User: The target is an OsmC-like protein from Gammaproteobacteria.

Target sequence: MQDLPHQYHVQAQGKPGENLDVCVENVPKLTVAPPAQFGGPGDEWSPEDLFMASISSCFILSFRAIAKASKFTWSSIQCDSTGTLERVEGKTRFTKIITKATLVIPSVENIENAERLLHKAEQSCLVVNSLTSESELQCEISILE

Starting binder: SYNGLTPVEAIAVLTERMLGAEDDKEWTNVMLDMKDVLDEDVSEKEFKEIQALTSARFHQYVKDHNASEEYYQDLMNILALMKMFYYNFN

Co-folded model of the target and the binder:
């Protein structure tokens, strides 16, 4: 693991009337447009979608790392991140982020530890920890049939 | 605080529990308890001491028991995760 500090670099570029290209070195580029809520086409990633995607992906990757180090067995995970955008004191900002984690595990006896690991994953997510938004985790744990 | 212990003392106790774990459930429980200790008010000086002591203990254990490469990697994963736990919250 590389010592802190880390630097991460993203480039975005665009022309009038065109979707944006968003690039990271050695990574397939993304096409970006405004979201439908702001009059965009609704068929491309938006900054708001990318913001939620960073939260969901950070959560899952943190969970995977914790589960691996903890020797905790799990089958699958889904993460749904919902951000609420509001106008507060004359500014528009994300005020709340709800992360719903749906985790499938092989044995009912591990439900308590599964829930603990999910909360540790939220606490360890540096993306969420960098925000002023209120954060809530909702856990749904089911047993593999 | 973990049973009234300092963070350094608490991690040392948990390290011995980890090395003595008989199954994966015990390993998971110790790992979660280590996270709880590192979430407390732990100074960077204390954390660097924890890293040094834990690393030294893990390496000595591997040497003394001729631990498998897989088990050695499991212990190194703990060290990496402790760093992630500490710097993501402090």
């Amino acid at each position: 693991m590389q010592d802190l500090p880390h630097q991460y670099h993203v480039q975005a570029q665009g022309k009038p009337g065109e979707n944006l290209d968003v690039c990271v070195e050695n990574v397939p580029k993304l096409t970006v447009a405004p979201p439908a809520q702001f009059g965009g086409p609704g068929d491309e990633w938006s900054p708001e979608d990318l913001f939620m995607a960073s939260i969901s992906s950070c959560f899952i990757l943190s969970f995977r790392a914790i589960a691996k180090a903890s020797k905790f067995t799990w089958s699958s995970i889904q993460c749904d991140s919902t951000g609420t955008l509001e106008r507060v004191e004359g500014k528009t900002r994300f005020t709340k982020i709800i992360t719903k984690a749906t985790l499938v595990i092989p044995s009912v006896e591990n439900i308590e530890n599964a829930e603990r690991l999910l909360h540790k994953a939220e606490q360890s997510c540096l993306v969420v920890n960098s925000l002023t938004s209120e954060s809530e985790l909702q856990c749904e744990i089911s047993i593999l049939e | 605080s973990y049973n009234g212990l300092t963070p350094v003392e608490a991690i040392a106790v948990l390290t011995e529990r980890m090395l003595g774990a008989e199954d994966d459930k015990e390993w998971t429980n110790v790992m979660l308890d280590m996270k709880d200790v590192l979430d407390e008010d732990v100074s960077e000086k204390e954390f660097k001491e924890i890293q040094a002591l834990t690393s030294a203990r893990f390496h000595q254990y591997v040497k003394d028991h001729n631990a498998s490469e897989e088990y050695y990697q499991d212990l190194m994963n703990i060290l990496a995760l402790m760093k992630m736990f500490y710097y993501n919250f402090n």

All structures and binding outcomes here are computational estimates, with nothing measured.

What does the binder mutation L32E do?

Expert: L32E is predicted to weaken binding. It puts a negative charge in place of a hydrophobic side chain on helix 2. Neither version is placed reliably on the target, so contacts cannot explain the result. The starting binder remains the parent.

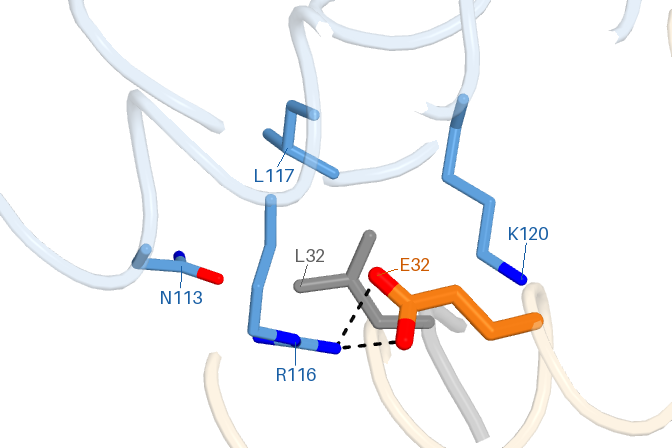
L32E near target N113, R116, L117 and K120, with the old side chain gray, the new one orange and target residues blue. Only one of the repeated predictions is pictured each time, with dashes for its possible hydrogen bonds; the description keeps to bonds found in a majority of the models.

User: What about L81K, on helix 4?

Expert: The calculation disfavors L81K. Lysine brings a positive charge to a formerly nonpolar position, but with no dependable model of either complex, the cause is uncertain.

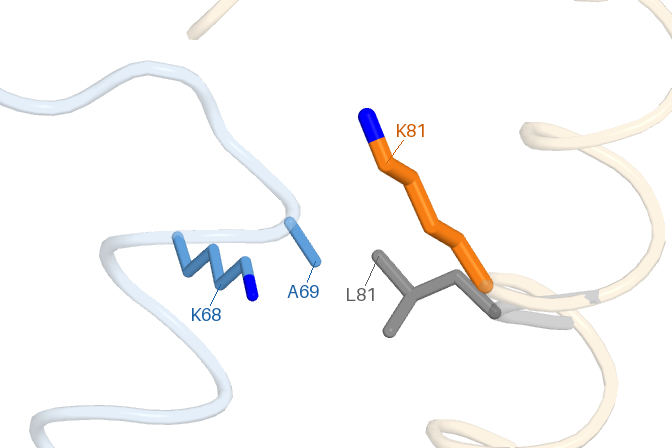
L81K near target K68 and A69, with the old binder overlaid on the new pose.

User: And L81F at the same position?

Expert: Predicted binding is essentially unchanged with L81F. The candidate does adopt a defined position, with its new ring against target I66 and A69, but that brings no clear advantage and the parent keeps leucine.

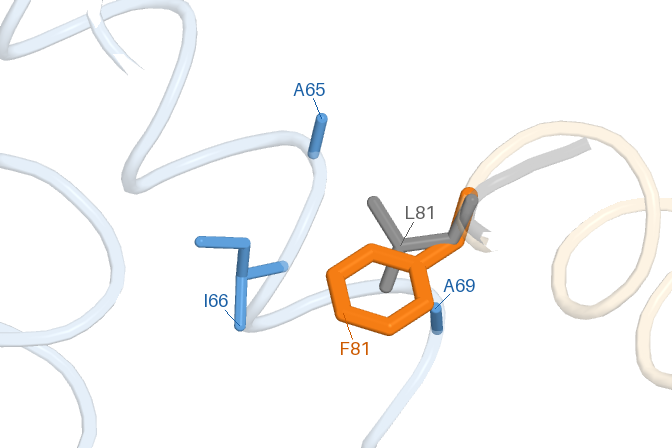
L81F beside target A65, I66 and A69.

User: How does F89Y fare?

Expert: F89Y is predicted to bind about as well as the parent and is not kept. It adds a hydroxyl to an aromatic ring in a binder loop, and the binding arrangement remains unresolved.

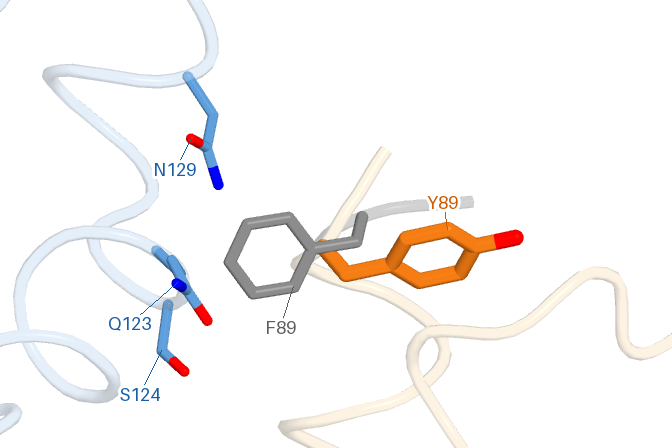
F89Y with target Q123, S124 and N129.

User: What happens with D33E+D74Q?

Expert: Predicted binding is reduced. D33E lengthens an acidic side chain on helix 2, while D74Q removes a negative charge from helix 4. There are no trustworthy contacts to compare, and neither mutation can be blamed individually.

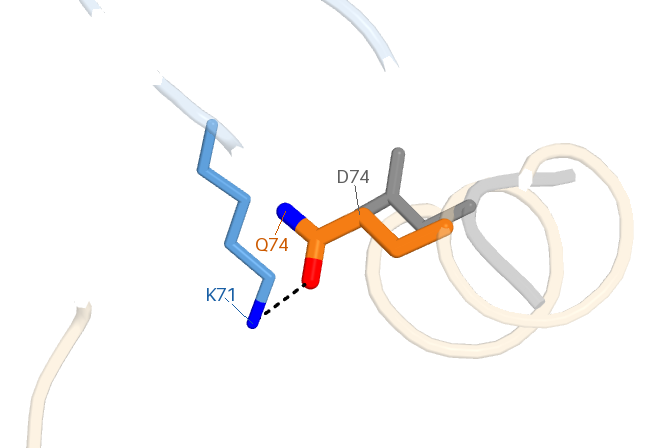
D74Q beside target K71.

User: What does N77D do?

Expert: N77D leaves predicted binding about level. In this candidate, the new aspartate on helix 4 forms a salt bridge with target K68, whereas the parent has no settled placement. Exposed charge pairs often barely repay the cost of shedding water, which may apply here. The parent keeps N77.

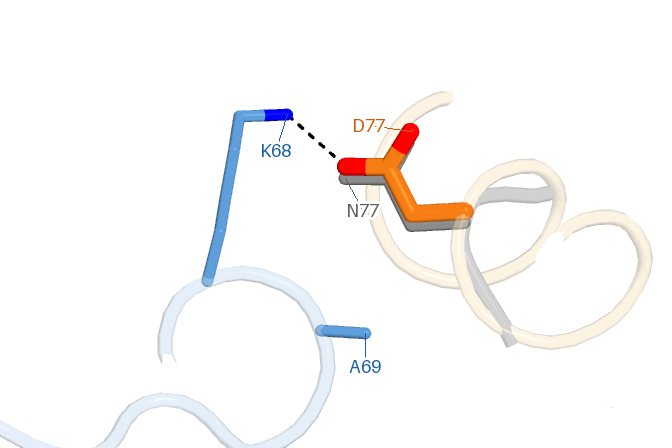
N77D near target K68 and A69.

User: How about L81V?

Expert: L81V is predicted to strengthen binding, and this candidate becomes the parent. Where the leucine version has no reliable placement, valine sits against A65, I66 and A69 on a target helix. Since lysine fares worse than leucine and phenylalanine about the same, this patch seems to prefer a compact hydrophobic side chain, perhaps because it lets the helices approach closely.

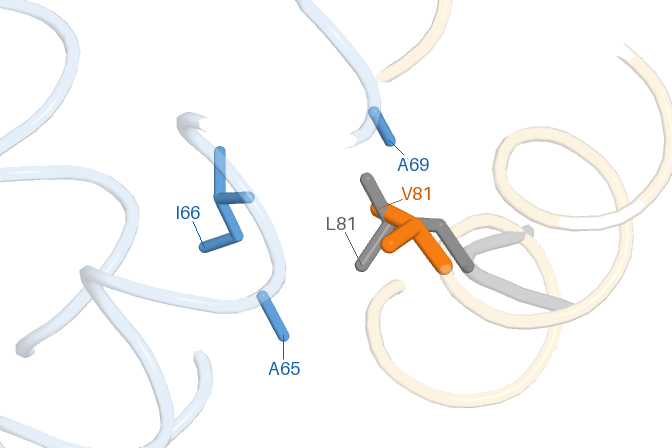
L81V with target A65, I66 and A69.

User: On that parent, what is the effect of D39T?

Expert: The D39T candidate is predicted to bind much worse. Binder D39, on helix 2, only grazes target Q123, yet with threonine the complex no longer has a dependable arrangement. That marginal contact hardly explains so large a drop. One possibility is that the negative charge helps orient the binder toward nearby basic target residues.

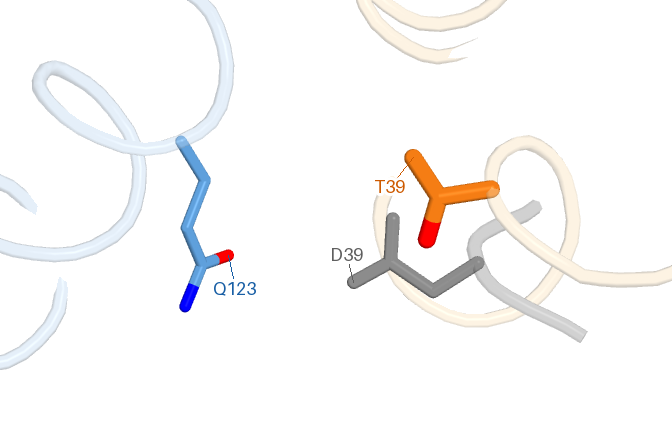
D39T beside target Q123.

User: And D24S?

Expert: D24S reduces predicted binding. Both side chains lie against target K71 from helix 2, but farther along that helix, binder L32 loses contact with target N113 and binder D36 loses its salt bridge to target R116. This suggests that the mutation alters how the helix rests on the target. D24 stays.

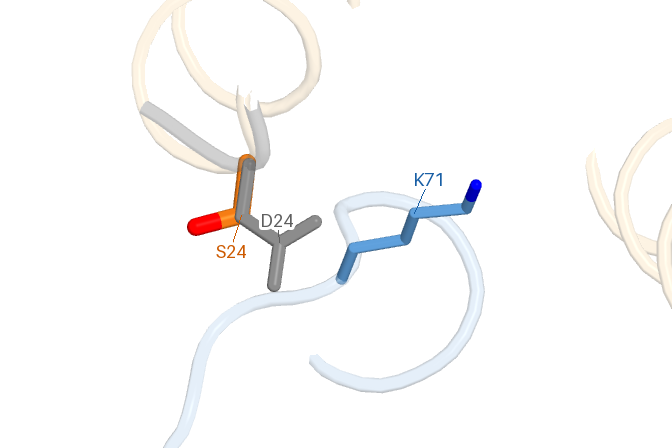
D24S next to target K71.

User: What comes of K35L?

Expert: K35L is strongly favored by the calculation and joins L81V in the parent. The original lysine on helix 2 rests against target K120 and hydrogen bonds to target Q123. Leucine keeps the K120 contact and gives up the hydrogen bond, while binder D39 gains a salt bridge to K120 and a hydrogen bond to Q123.

A likely reading is that leucine removes repulsion between the lysines and offers a nonpolar surface to the hydrocarbon stem of target K120. Packing also shifts elsewhere: binder M84 reaches target A65, while binder L32 and F85 lose touch with target K120 and I66, respectively.

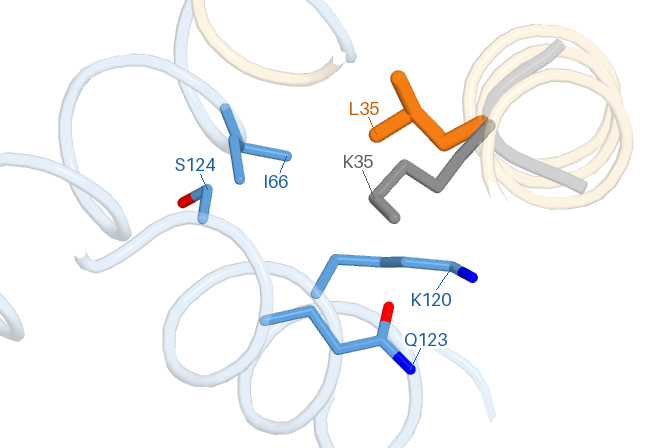
K35L among target I66, K120, Q123 and S124.

User: How does L32D+M84T compare?

Expert: This pair is predicted to weaken binding and is dropped. Binder L32 lies against target N113, R116 and L117. Aspartate keeps only the R116 packing and forms salt bridges to target R116 and K120, while binder D39 loses its own bridge to K120. On helix 4, M84T trades contact with target A65 and I66 for a faint brush with target M1 and S124. The new charge pairs apparently fail to offset these losses, though the mutations' effects cannot be separated.

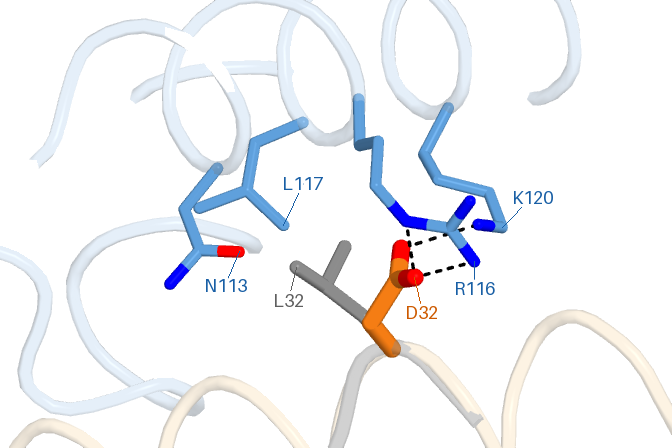
L32D with target N113, R116, L117 and K120.

User: What about N29S+D33V?

Expert: Predicted binding holds roughly steady, and the parent stays as it is. On helix 2, N29S turns a hydrogen bond with target N113 into a glancing contact, and D33V gives up a salt bridge to target R116 with no lasting contact in return. Binder M31 also leaves target A69. These interactions may contribute little, possibly because binder D36 also pairs with R116.

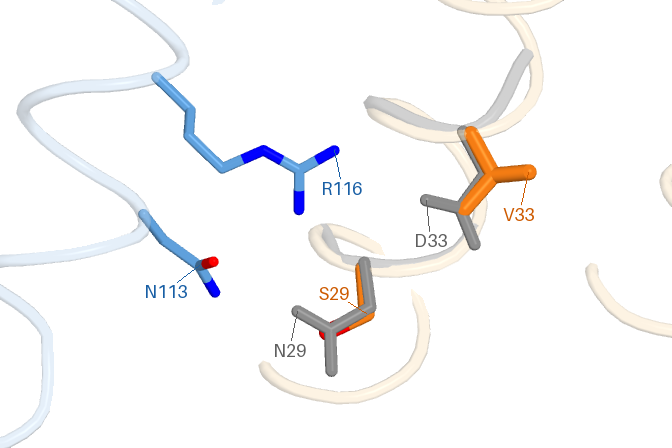
N29S+D33V near target N113 and R116.

User: What is the result for W27Y+N88E?

Expert: Predicted binding is sharply reduced. On helix 2, tyrosine still lies against target S70 and K71 but lacks tryptophan's hydrogen bond to the backbone of target A69. On helix 4, glutamate retains contacts with target S124, L126 and N129, but its hydrogen bond to S124 no longer goes to the backbone as asparagine's does. Binder D74 also loses its packing and salt bridge with target K71, and binder D39 its hydrogen bond to target Q123.

Tryptophan and asparagine both have side-chain NH donors suited to backbone carbonyls, so they may hold the binder in register. The share due to each is unknown, and both stay.

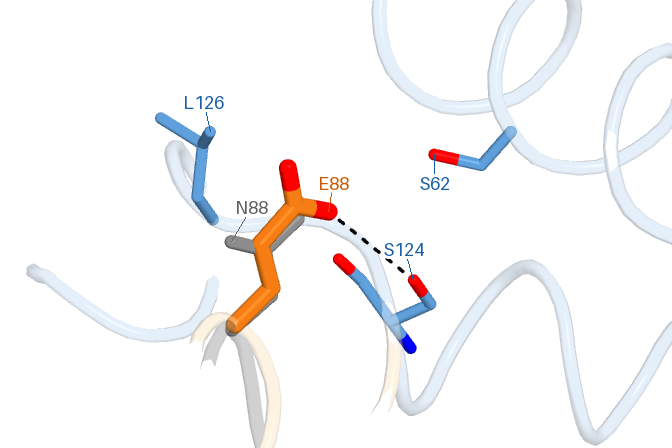
N88E with target S62, S124 and L126.

User: And T28Q?

Expert: T28Q is disfavored by the calculation. Binder T28, on helix 2, hydrogen bonds to the backbone of target S70 through both its hydroxyl and its own backbone, and nestles against target F72 and N113. Glutamine touches S70 and F72 but bonds instead to target N113 and the backbone of target K71. The short threonine probably permits a close backbone approach that the longer side chain disturbs.

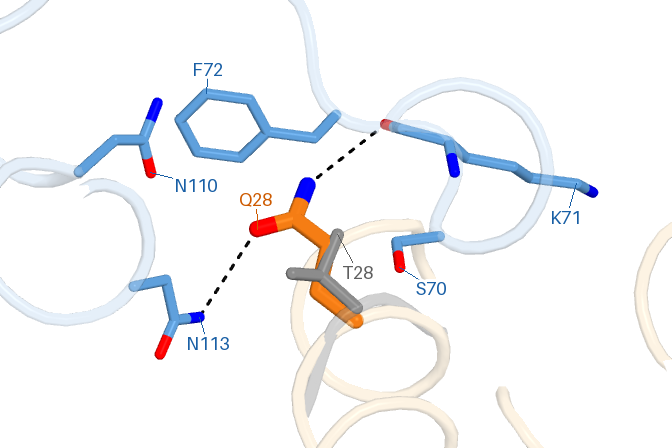
T28Q among target S70, K71, F72, N110 and N113.

User: What does M31V+F85Y do?

Expert: It makes little difference to predicted binding and is not carried forward. On helix 2, M31V keeps contact with target S70 but loses target A69. On helix 4, F85Y preserves packing against target K120, Q123 and S124 and adds a hydrogen bond to Q123. Meanwhile, binder D39 loses its bond to Q123, and binder L35 reaches target I66. The gains and losses may simply cancel.

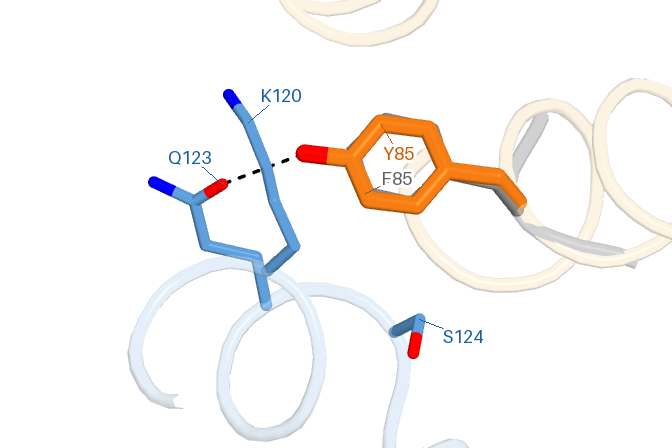
F85Y beside target K120, Q123 and S124.

User: How does D39E+F89K fare?

Expert: This candidate is predicted to bind better and becomes the parent. Glutamate keeps aspartate's salt bridge to target K120 and hydrogen bond to target Q123, and its longer chain also lies against Q123. In the binder loop, F89K replaces packing against Q123 with only light contact to target Q123 and N129. Binder M84, F85 and Y87 lose contact with target A65, S124 and L4, respectively. Glutamate's extra reach is a plausible benefit, but the predicted gain belongs to the pair.

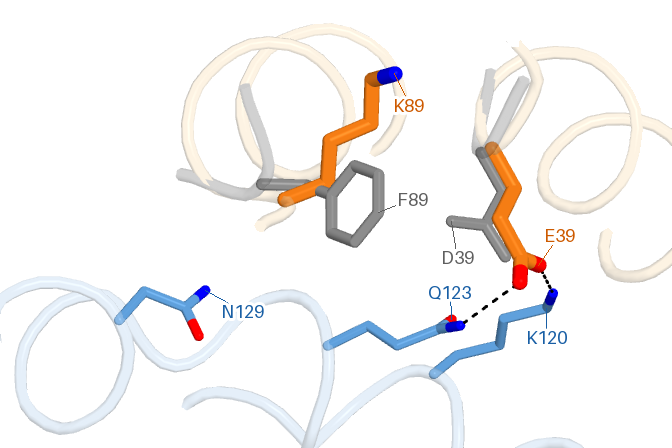
D39E+F89K with target K120, Q123 and N129.

User: What happens with L35P+N77Y?

Expert: The calculation heavily disfavors it. Proline still touches target K120, and tyrosine extends the asparagine's contact with target A69 to target A65 and K68. Binder L32 gains a backbone hydrogen bond to target R116, and binder M84 and F85 regain target A65 and S124. However, the bond between the backbones of binder T28 and target S70 disappears, as does the bond from binder N88 to the backbone of target S124.

Proline may distort helix 2, or the bulky tyrosine may displace helix 4. In either case, added contacts do not guarantee better predicted binding.

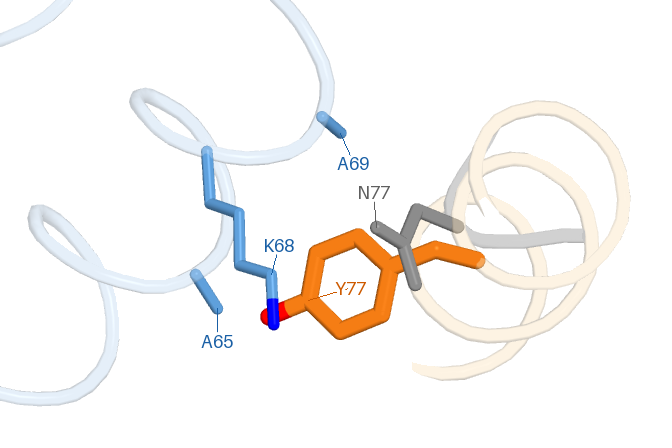
N77Y near target A65, K68 and A69.

User: And W27D+E39S?

Expert: W27D+E39S is predicted to bind worse, so the parent stands. Aspartate stays against target K71 and forms a salt bridge with it, but loses tryptophan's contact with target S70 and bond to the backbone of target A69. Binder D24 and D74 both lose K71, so the new bridge seems merely to displace existing interactions. Serine hydrogen bonds to target K120 and Q123 without glutamate's salt bridge or packing. Added contacts from binder F85 to target S124 and binder Y87 to target M1 and L4 apparently do not compensate.

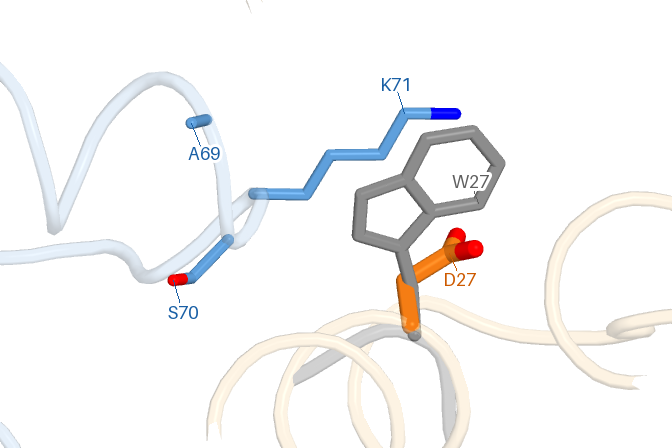
W27D beside target A69, S70 and K71.

User: Which candidate ranks highest overall?

Expert: The one carrying K35L+D39E+L81V+F89K. It is predicted to bind far better than the starting binder, and its interface is modelled with confidence.

Its sequence: SYNGLTPVEAIAVLTERMLGAEDDKEWTNVMLDMLDVLEEDVSEKEFKEIQALTSARFHQYVKDHNASEEYYQDLMNILAVMKMFYYNKN

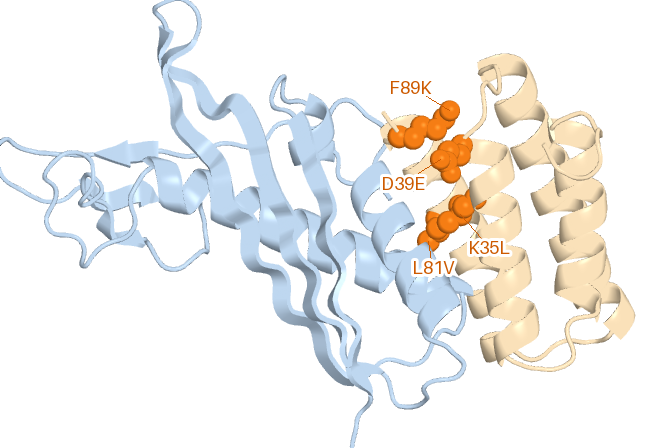
The whole complex, with the target pale blue, the binder pale orange and the side chains of K35L+D39E+L81V+F89K as orange spheres.

User: What does this target want from a binder?

Expert: The predictions favor an interface carried by binder helices 2 and 4, with nonpolar packing flanked by acidic side chains. The clearest preferences are a compact valine at binder position 81, against target A65, I66 and A69, and leucine at position 35, against target K120. Binder L32, M84 and F85 supply further packing. An acid is favored at binder position 39, facing target K120 and Q123, while binder D36 pairs with target R116 and K120, and binder D24 and D74 meet target K71.

The predictions also favor keeping binder W27, T28 and N88, which hydrogen bond to the target backbone, although only T28 is varied alone. Binder positions 29, 31 and 33 appear more tolerant, and position 85 accepts tyrosine alongside M31V.

The changes to avoid, by these calculations, are lysine at binder position 35 or 81, an acid at 32, glutamine at 28, and loss of the acid at 24 or 39. Proline within helix 2 is probably also a liability, as is a new salt bridge that comes at the expense of existing packing or bonds to the target backbone.